Biochemist: The target is a TfoX/Sxy family protein, with this sequence: MSTQKETVEFILEKLGELGRFAVRAMFGEYALYGDGKVVGLICDDQLYVKILPASAELEDICDKDEAYPGSRPHYVVEEVQLSQIPNLSEILINIAKSLPDKKLKKPKPPTRKASAGRRKKSPKKSKHSK

The starting minibinder is: NPEEEENALIDKFIIALNKVKTRGELYHLMIEIMETLDEEDEKKFYRRLLKEAKRTDNKYVKMMAEFFKQQ

A model of the two together, with the target as the first chain:
């Protein structure tokens, strides 16, 4: 099983959106990115869209299937349906918005302590009255 | 501690990778890693993959290393 480059180009053309979508090759199939997040897959010449609250309107439009053996179910968007779902690009971007940012594992403090004065004393701030 | 969490996550992925037996399992792990690691952590993961590839003949370790090499 594999996906033709022409199919990928066709899907990207139909999605439009001025560079918001990109693909990453996975040995014959493709991951589809929207705004830098994986929003779907292109496998066996078909677009597979993640099933999330942001894509729920596809439930009444698309069949569901595994994108590859053992994957989670996805909405299957057939080639003819690319033109029949006019807000598909918006749905994919909304999926991307609903996904966590990678860099939010933990906020990093500033690495420089620009406001820190020199350490002027040995450690000892607890004081009993004298 | 974010650094310990990053290292633990990368260790988890290496362990999972050594258990991969099918192309579908490989794709699943590739996608999970792409969704989890930022670019800096992918470079760290790639260095760990190169080390792991020297220790094993597992073709999926080599495929994963090739996948992340193109960054």
């Amino acid at each position: 099983m594999s996906t033709q480059k022409e199919t990928v180009e066709f899907i990207l053309e139909k999605l439009g959106e001025l560079g918001r979508f990109a693909v990453r090759a996975m040995f014959g199939e493709y991951a589809l990115y929207g705004d830098g997040k994986v929003v779907g897959l292109i496998c066996d010449d078909q677009l597979y869209v993640k099933i999330l609250p942001a894509s729920a309107e596809l439930e009444d439009i698309c069949d569901k299937d595994e994108a590859y053996p053992g994957s989670r179910p996805h909405y299957v968007v057939e080639e003819v349906q690319l033109s029949q779902i006019p807000n598909l690009s918006e749905i994919l971007i909304n999926i991307a918005k609903s996904l966590p940012d990678k860099k939010l594992k933990k906020p990093k403090p500033p690495t420089r302590k620009a406001s820190a004065g020199r350490r002027k004393k040995s450690p000892k701030k607890s004081k009993h009255s004298k | 501690n974010p650094e310990e969490e990053e290292n633990a996550l990368i260790d988890k992925f290496i362990i999972a990778l050594n258990k991969v037996k099918t192309r579908g399992e490989l794709y699943h792990l590739m996608i999970e890693i792409m969704e989890t690691l930022d670019e800096e952590d992918e470079k760290k993961f790639y260095r760990r993959l190169l080390k792991e590839a020297k220790r094993t003949d597992n073709k999926y370790v080599k495929m994963m290393a090739e996948f992340f090499k193109q960054q």

Structural biologist: Every structure and binding outcome here is a computed prediction, untested by experiment.

Biochemist: Which direction does binding move with Tyr27→Met in the binder's helix 2?

Structural biologist: Upward, in the prediction. Tyr27 hydrogen-bonds to the target's backbone at Met26 and Phe27. Methionine gives that up but still packs against the target's Glu29 and Tyr68, trading contact with Met26 for Phe27. A flexible, nonpolar chain may fit here more easily than a rigid ring. This mutant becomes the template, the best design so far and the basis for further edits.

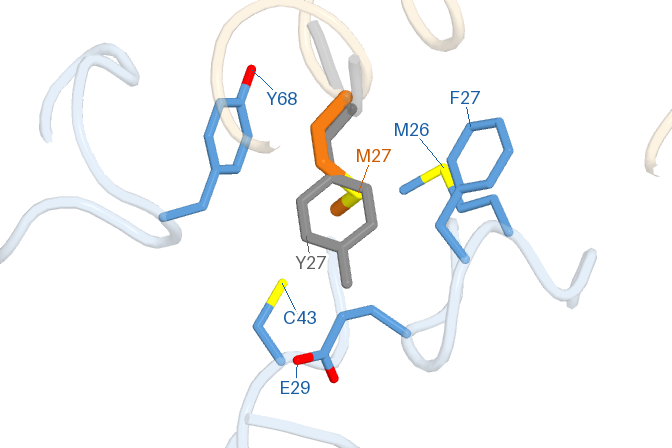
Tyr27→Met, with the old side chain gray, the new one orange, and target residues including Phe27, Glu29 and Tyr68 blue. Throughout, dashed lines are the polar contacts of just the one model drawn; only those that persist from model to model count as bonds in the text.

Biochemist: True or false: Leu37→Asp, in the loop after helix 2, would cost the binder some binding.

Structural biologist: True, binding is predicted to fall. Leu37's backbone hydrogen-bonds to the target's Lys102, whereas aspartate makes no lasting contact and the binder docks differently. A charged side chain may unsettle this loop. The template stays.

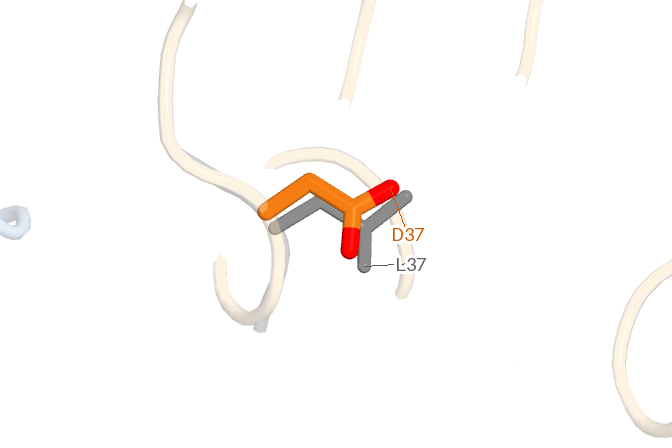
Leu37→Asp, with the old binder laid onto the new pose and no target residue near enough to draw.

Biochemist: Is the mutant with Glu35→Arg and Phe68→Leu worth pursuing for binding?

Structural biologist: No, it is predicted to bind worse. Glu35, in helix 2, forms a salt bridge with the target's Lys50. Arginine hydrogen-bonds to the target's Val38 backbone but puts positive charge beside that lysine, and the binder shifts. Repulsion is a plausible cause, though the helix 4 edit also removes a faint contact with the target's Arg24.

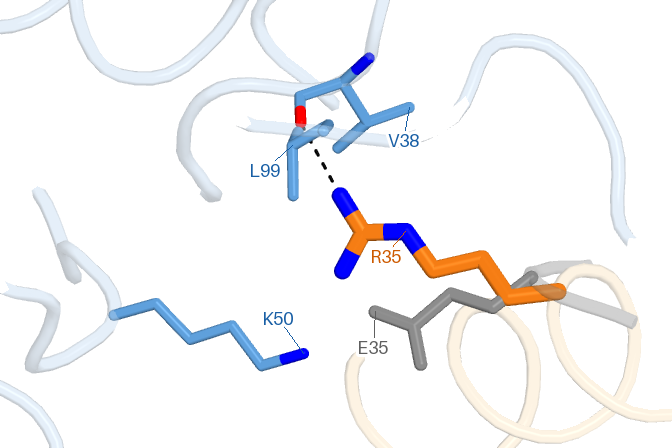
Glu35→Arg near the target's Val38, Lys50 and Leu99.

Biochemist: Is binding enhanced by Met27→Arg with Thr36→Asn?

Structural biologist: No, it is greatly diminished in the model. Arg27 hydrogen-bonds to the target's Met26 and Phe27 backbone but leaves Tyr68, and the binder's Arg23 loses its own bond to that Phe27. Position 36 only grazes the target either way. I suspect the charge among nonpolar neighbors, but the edits aren't separated.

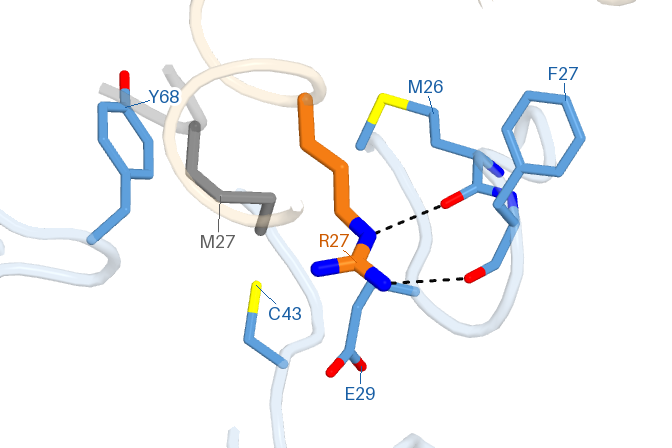
Met27→Arg among the target's Met26, Phe27, Glu29 and Tyr68.

Biochemist: If a mutant with Gly24→Tyr, Met27→Trp and Thr36→Trp were built, would it beat the template?

Structural biologist: Probably not; it is predicted to fall far short. Tyr24 reaches the target's Met1 and Tyr68, while Trp27 leaves Phe27 and Tyr68 and reaches Leu41 and Cys43. Trp36 finds no partner. The added bulk on helix 2 may displace it, since the binder shifts and its Ile31 also loses Tyr68.

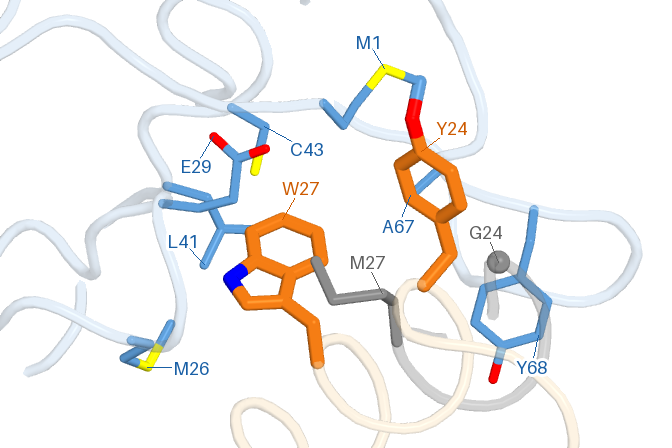
Met27→Trp and Gly24→Tyr near the target's Met1, Met26, Leu41, Cys43 and Tyr68.

Biochemist: Would Pro2→Lys, Glu35→Met and Leu37→Arg together bind better or worse than the template?

Structural biologist: Much worse, by prediction. Met35 touches the target's Lys50 but cannot form a salt bridge. Lys2, in helix 1, loses proline's packing on the target's Lys106, and Arg37 loses the backbone bond to Lys102. Any of these could contribute, and all make the binder more positive beside a lysine-rich surface.

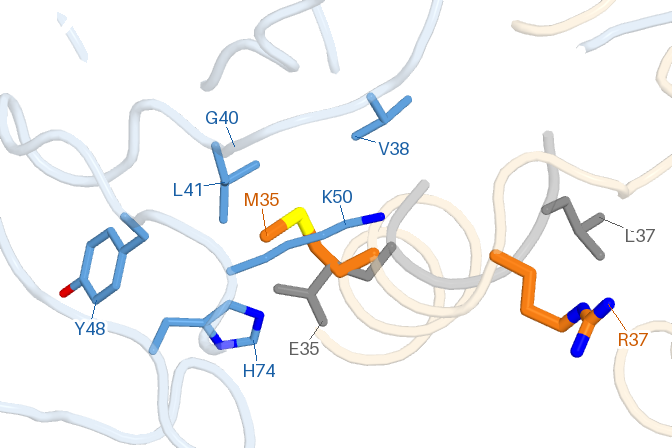
Glu35→Met and Leu37→Arg, with the old binder laid onto the new pose, near the target's Val38, Gly40 and Lys50.

Biochemist: Where does binding go with Glu6→Gln, Met27→Ile and Glu35→Val?

Structural biologist: Sharply downward, the model says. Salt bridges vanish from Glu6, in helix 1, to the target's Lys105 and from Glu35 to its Lys50. Ile27 packs on the target's Met26 and Glu29 but misses Tyr68, as does the binder's Ile31. Lost charge pairing and a shorter, branched residue at 27 could both matter.

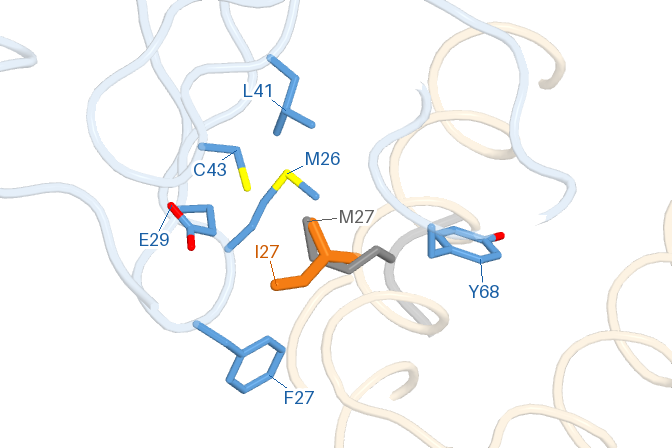
Met27→Ile beside the target's Met26, Phe27, Glu29 and Tyr68.

Biochemist: True or false: Leu37→Met with Phe67→Glu would sacrifice some binding.

Structural biologist: False; it gains predicted binding. Met37 keeps the backbone bond to the target's Lys102. In helix 4, Phe67 only packs on the target, whereas glutamate packs on Met26 and Phe27 and hydrogen-bonds to their backbone. The binder's Gln71 also bonds to the target's Ala25 backbone. A carboxylate suits exposed backbone NH groups, which may explain the gain, though neither edit appears alone. Both enter the template.

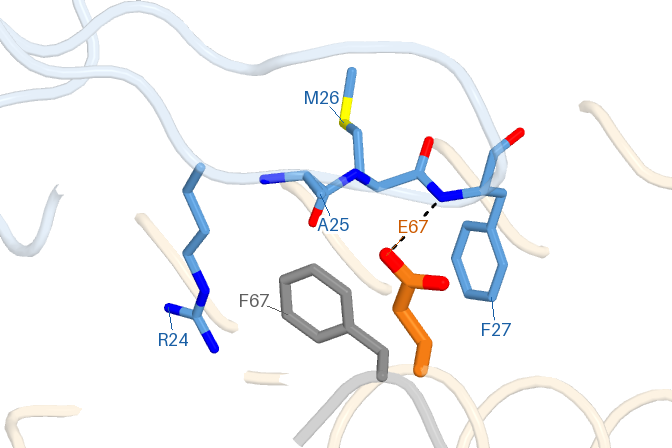
Phe67→Glu alongside the target's Arg24, Ala25, Met26 and Phe27.

Biochemist: Is Val20→Ala with Arg23→Lys and Ile31→Val worth pursuing?

Structural biologist: Not for binding, which is predicted to be about unchanged. Loop position 20 stays off the target, and Lys23, in helix 2, preserves arginine's bond to the target's Phe27 backbone. Val31 loses the target's Leu41 but holds Met26 and Tyr68, apparently enough. The template stays.

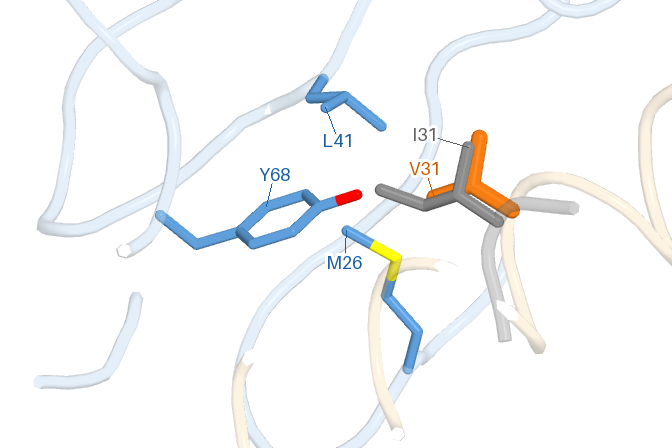
Ile31→Val facing the target's Met26, Leu41 and Tyr68.

Biochemist: Do Pro2→Arg, Ile31→Val and Asp38→Gly enhance binding?

Structural biologist: No, it is essentially unaltered in the prediction, despite a shift in pose. Arg2 picks up the target's Pro107, where proline has no lasting contact in this template. Val31 again gives up only Leu41, and loop position 38 merely brushes the target before and after.

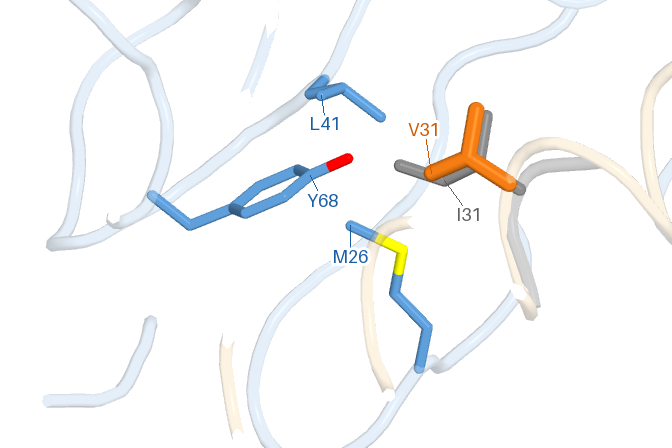
Ile31→Val with the target's Met26, Leu41 and Tyr68 around it.

Biochemist: Would Val20→Ala alone beat the template?

Structural biologist: Probably not; they are predicted to be even. Neither side chain settles against the target, so trimming this loop residue seems to matter little.

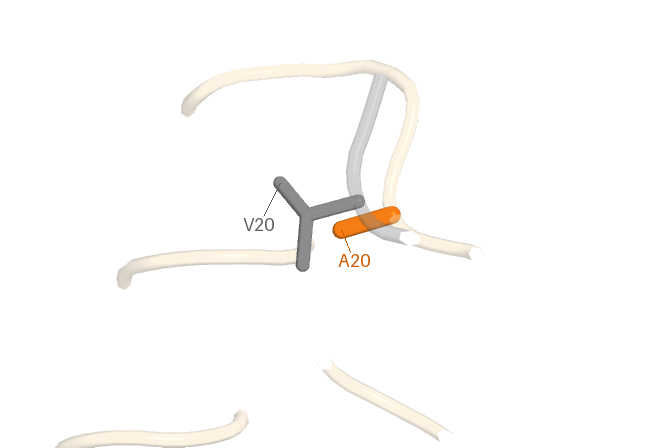
Val20→Ala, with no target residue close enough to show.

Biochemist: Better or worse than the template: Glu35→Asp, Glu39→Asn and Gln70→Tyr?

Structural biologist: Worse, as modelled. Aspartate keeps the charge but is a carbon shorter, so it loses the salt bridge to the target's Lys50 and only skims Val38. Positions 39 and 70, in helices 3 and 4, stay off the target. Reach at 35 looks important, although the binder's Gln71 also loses its bond to the target's Ala25.

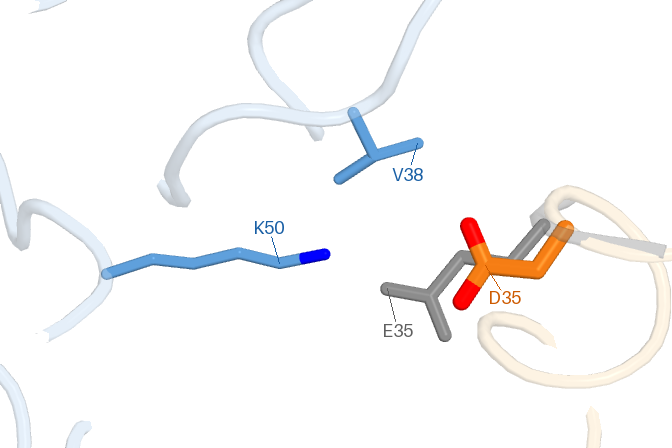
Glu35→Asp next to the target's Val38 and Lys50.

Biochemist: Which way does binding move with just Val20→Ala and Ile31→Val?

Structural biologist: Nowhere; the prediction stays flat. Ala20 remains clear of the target, and here valine reaches the target's Met26, Leu41 and Tyr68 just as isoleucine does. Either branched, nonpolar residue seems to serve.

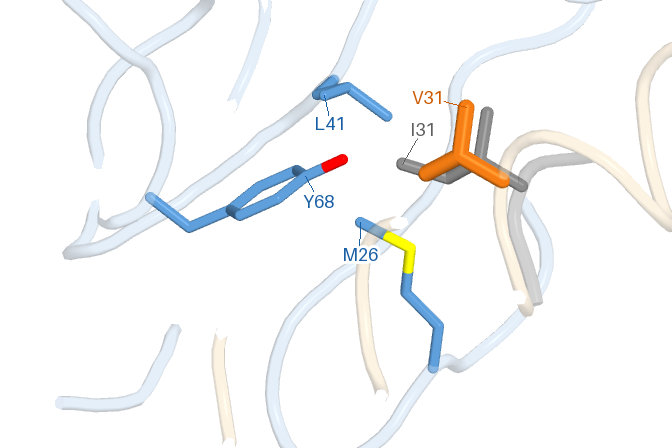
Ile31→Val and the target's Met26, Leu41 and Tyr68.

Biochemist: True or false: Tyr46→Lys would cost some binding.

Structural biologist: False; predicted binding is retained at about the same level. This helix 3 position makes no stable target contact with either residue, which probably explains why it tolerates the charge. The template is unchanged.

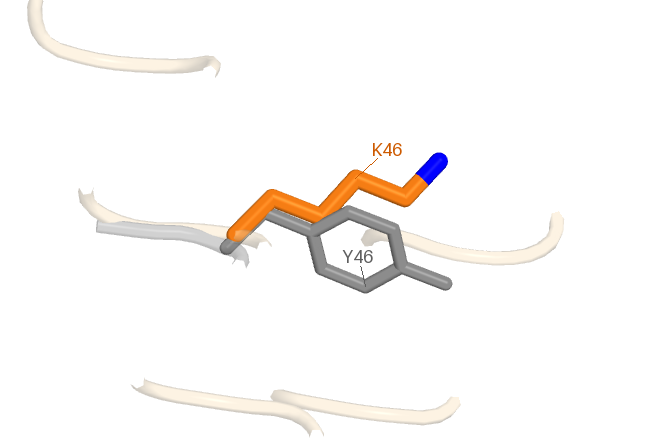
Tyr46→Lys, with no target residue within drawing range.

Biochemist: Is His28→Leu with Phe68→Trp worth taking further?

Structural biologist: No, its predicted binding is weaker. His28, in helix 2, packs on the target's Tyr68, but leucine touches Ser71 instead. The binder's Ile31 loses Tyr68 too, and its Met34 loses a backbone bond to the target's Lys102. The binder's position 68 only grazes Arg24 either way. A looser hold on the tyrosine may be responsible, though neither edit is isolated.

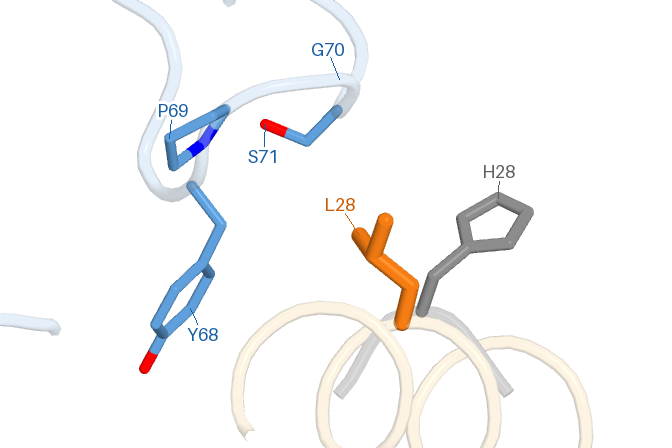
His28→Leu by the target's Tyr68, Pro69, Gly70 and Ser71.

Biochemist: Is binding enhanced by Asn1→Ser, His28→Asn and Asp41→Val?

Structural biologist: Yes, enhanced, according to the model. Asn28 keeps the packing on the target's Tyr68 and adds hydrogen bonds to it and to the Gly70 backbone. Position 1 stays off the target, while Val41, in helix 3, gives up aspartate's salt bridge to the target's Lys103. An amide that can both donate and accept hydrogen bonds is the likeliest help, but the edits come together, and all three join the template.

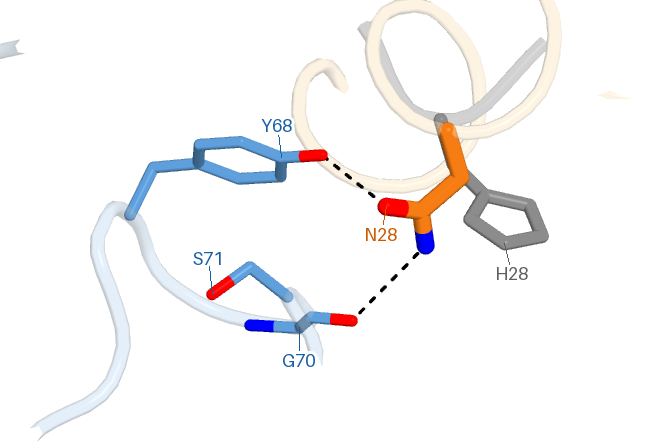
His28→Asn beside the target's Tyr68, Gly70 and Ser71.

Biochemist: Supposing Glu5→Gln, Met27→Ala and Glu67→Trp were combined, would that beat the template?

Structural biologist: Probably not; it is expected to fall well short. Ala27 keeps the target's Tyr68 but loses Glu29. Trp67 packs on the target and bonds to its Ala25 backbone, but forfeits glutamate's bonds to Met26 and Phe27. The binder's Arg23 and Asn28 lose hydrogen bonds too. Gln5, in helix 1, gains packing on the target's Leu104, which seems too little to offset all that.

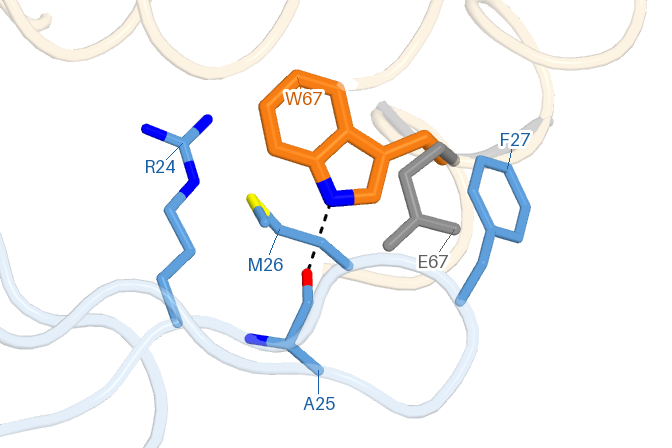
Glu67→Trp, with the old binder laid onto the new pose, beside the target's Arg24, Ala25, Met26 and Phe27.

Biochemist: Which design comes out best overall?

Structural biologist: The template carrying Asn1→Ser, Tyr27→Met, His28→Asn, Leu37→Met, Asp41→Val and Phe67→Glu. It is predicted to bind far better than the start, with a confidently modelled interface.

Its sequence is: SPEEEENALIDKFIIALNKVKTRGELMNLMIEIMETMDEEVEKKFYRRLLKEAKRTDNKYVKMMAEEFKQQ

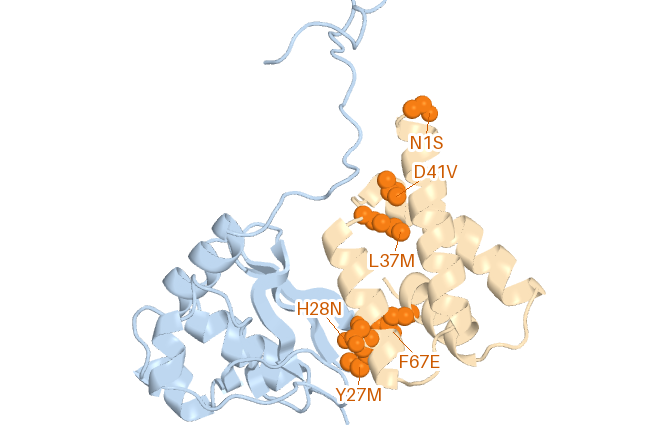
The final complex, with the target pale blue, the binder pale orange and side chains that differ from the start as orange spheres.

Biochemist: So what does this target want from a binder?

Structural biologist: The predictions favor a nonpolar face on helix 2, where the binder's Leu26, Met27, Met30, Ile31 and Met34 cover the target's Met26, Phe27, Leu41 and Tyr68. Methionine does best among the residues tried at 27, and valine can stand in at 31.

Around that core, they favor well-placed polar groups: Glu67 and either arginine or lysine at 23 for the target's backbone around Phe27, Gln71 for its Arg24 and Ala25, and Asn28 for its Tyr68 and Gly70. Glu35 has the charge and length to pair with the target's Lys50, Glu42 pairs with its Arg24, and leucine or methionine at 37 keeps the backbone bond to its Lys102. Binder positions 20 and 46 tolerate the changes tried.

The predictions disfavor mutants that shorten, neutralize or reverse Glu35, put charge at 37, loosen the hold on the target's Tyr68, or make position 27 bulky, charged, branched or tiny. Most of those warnings rest on combined edits, so the blame on any single residue is an inference.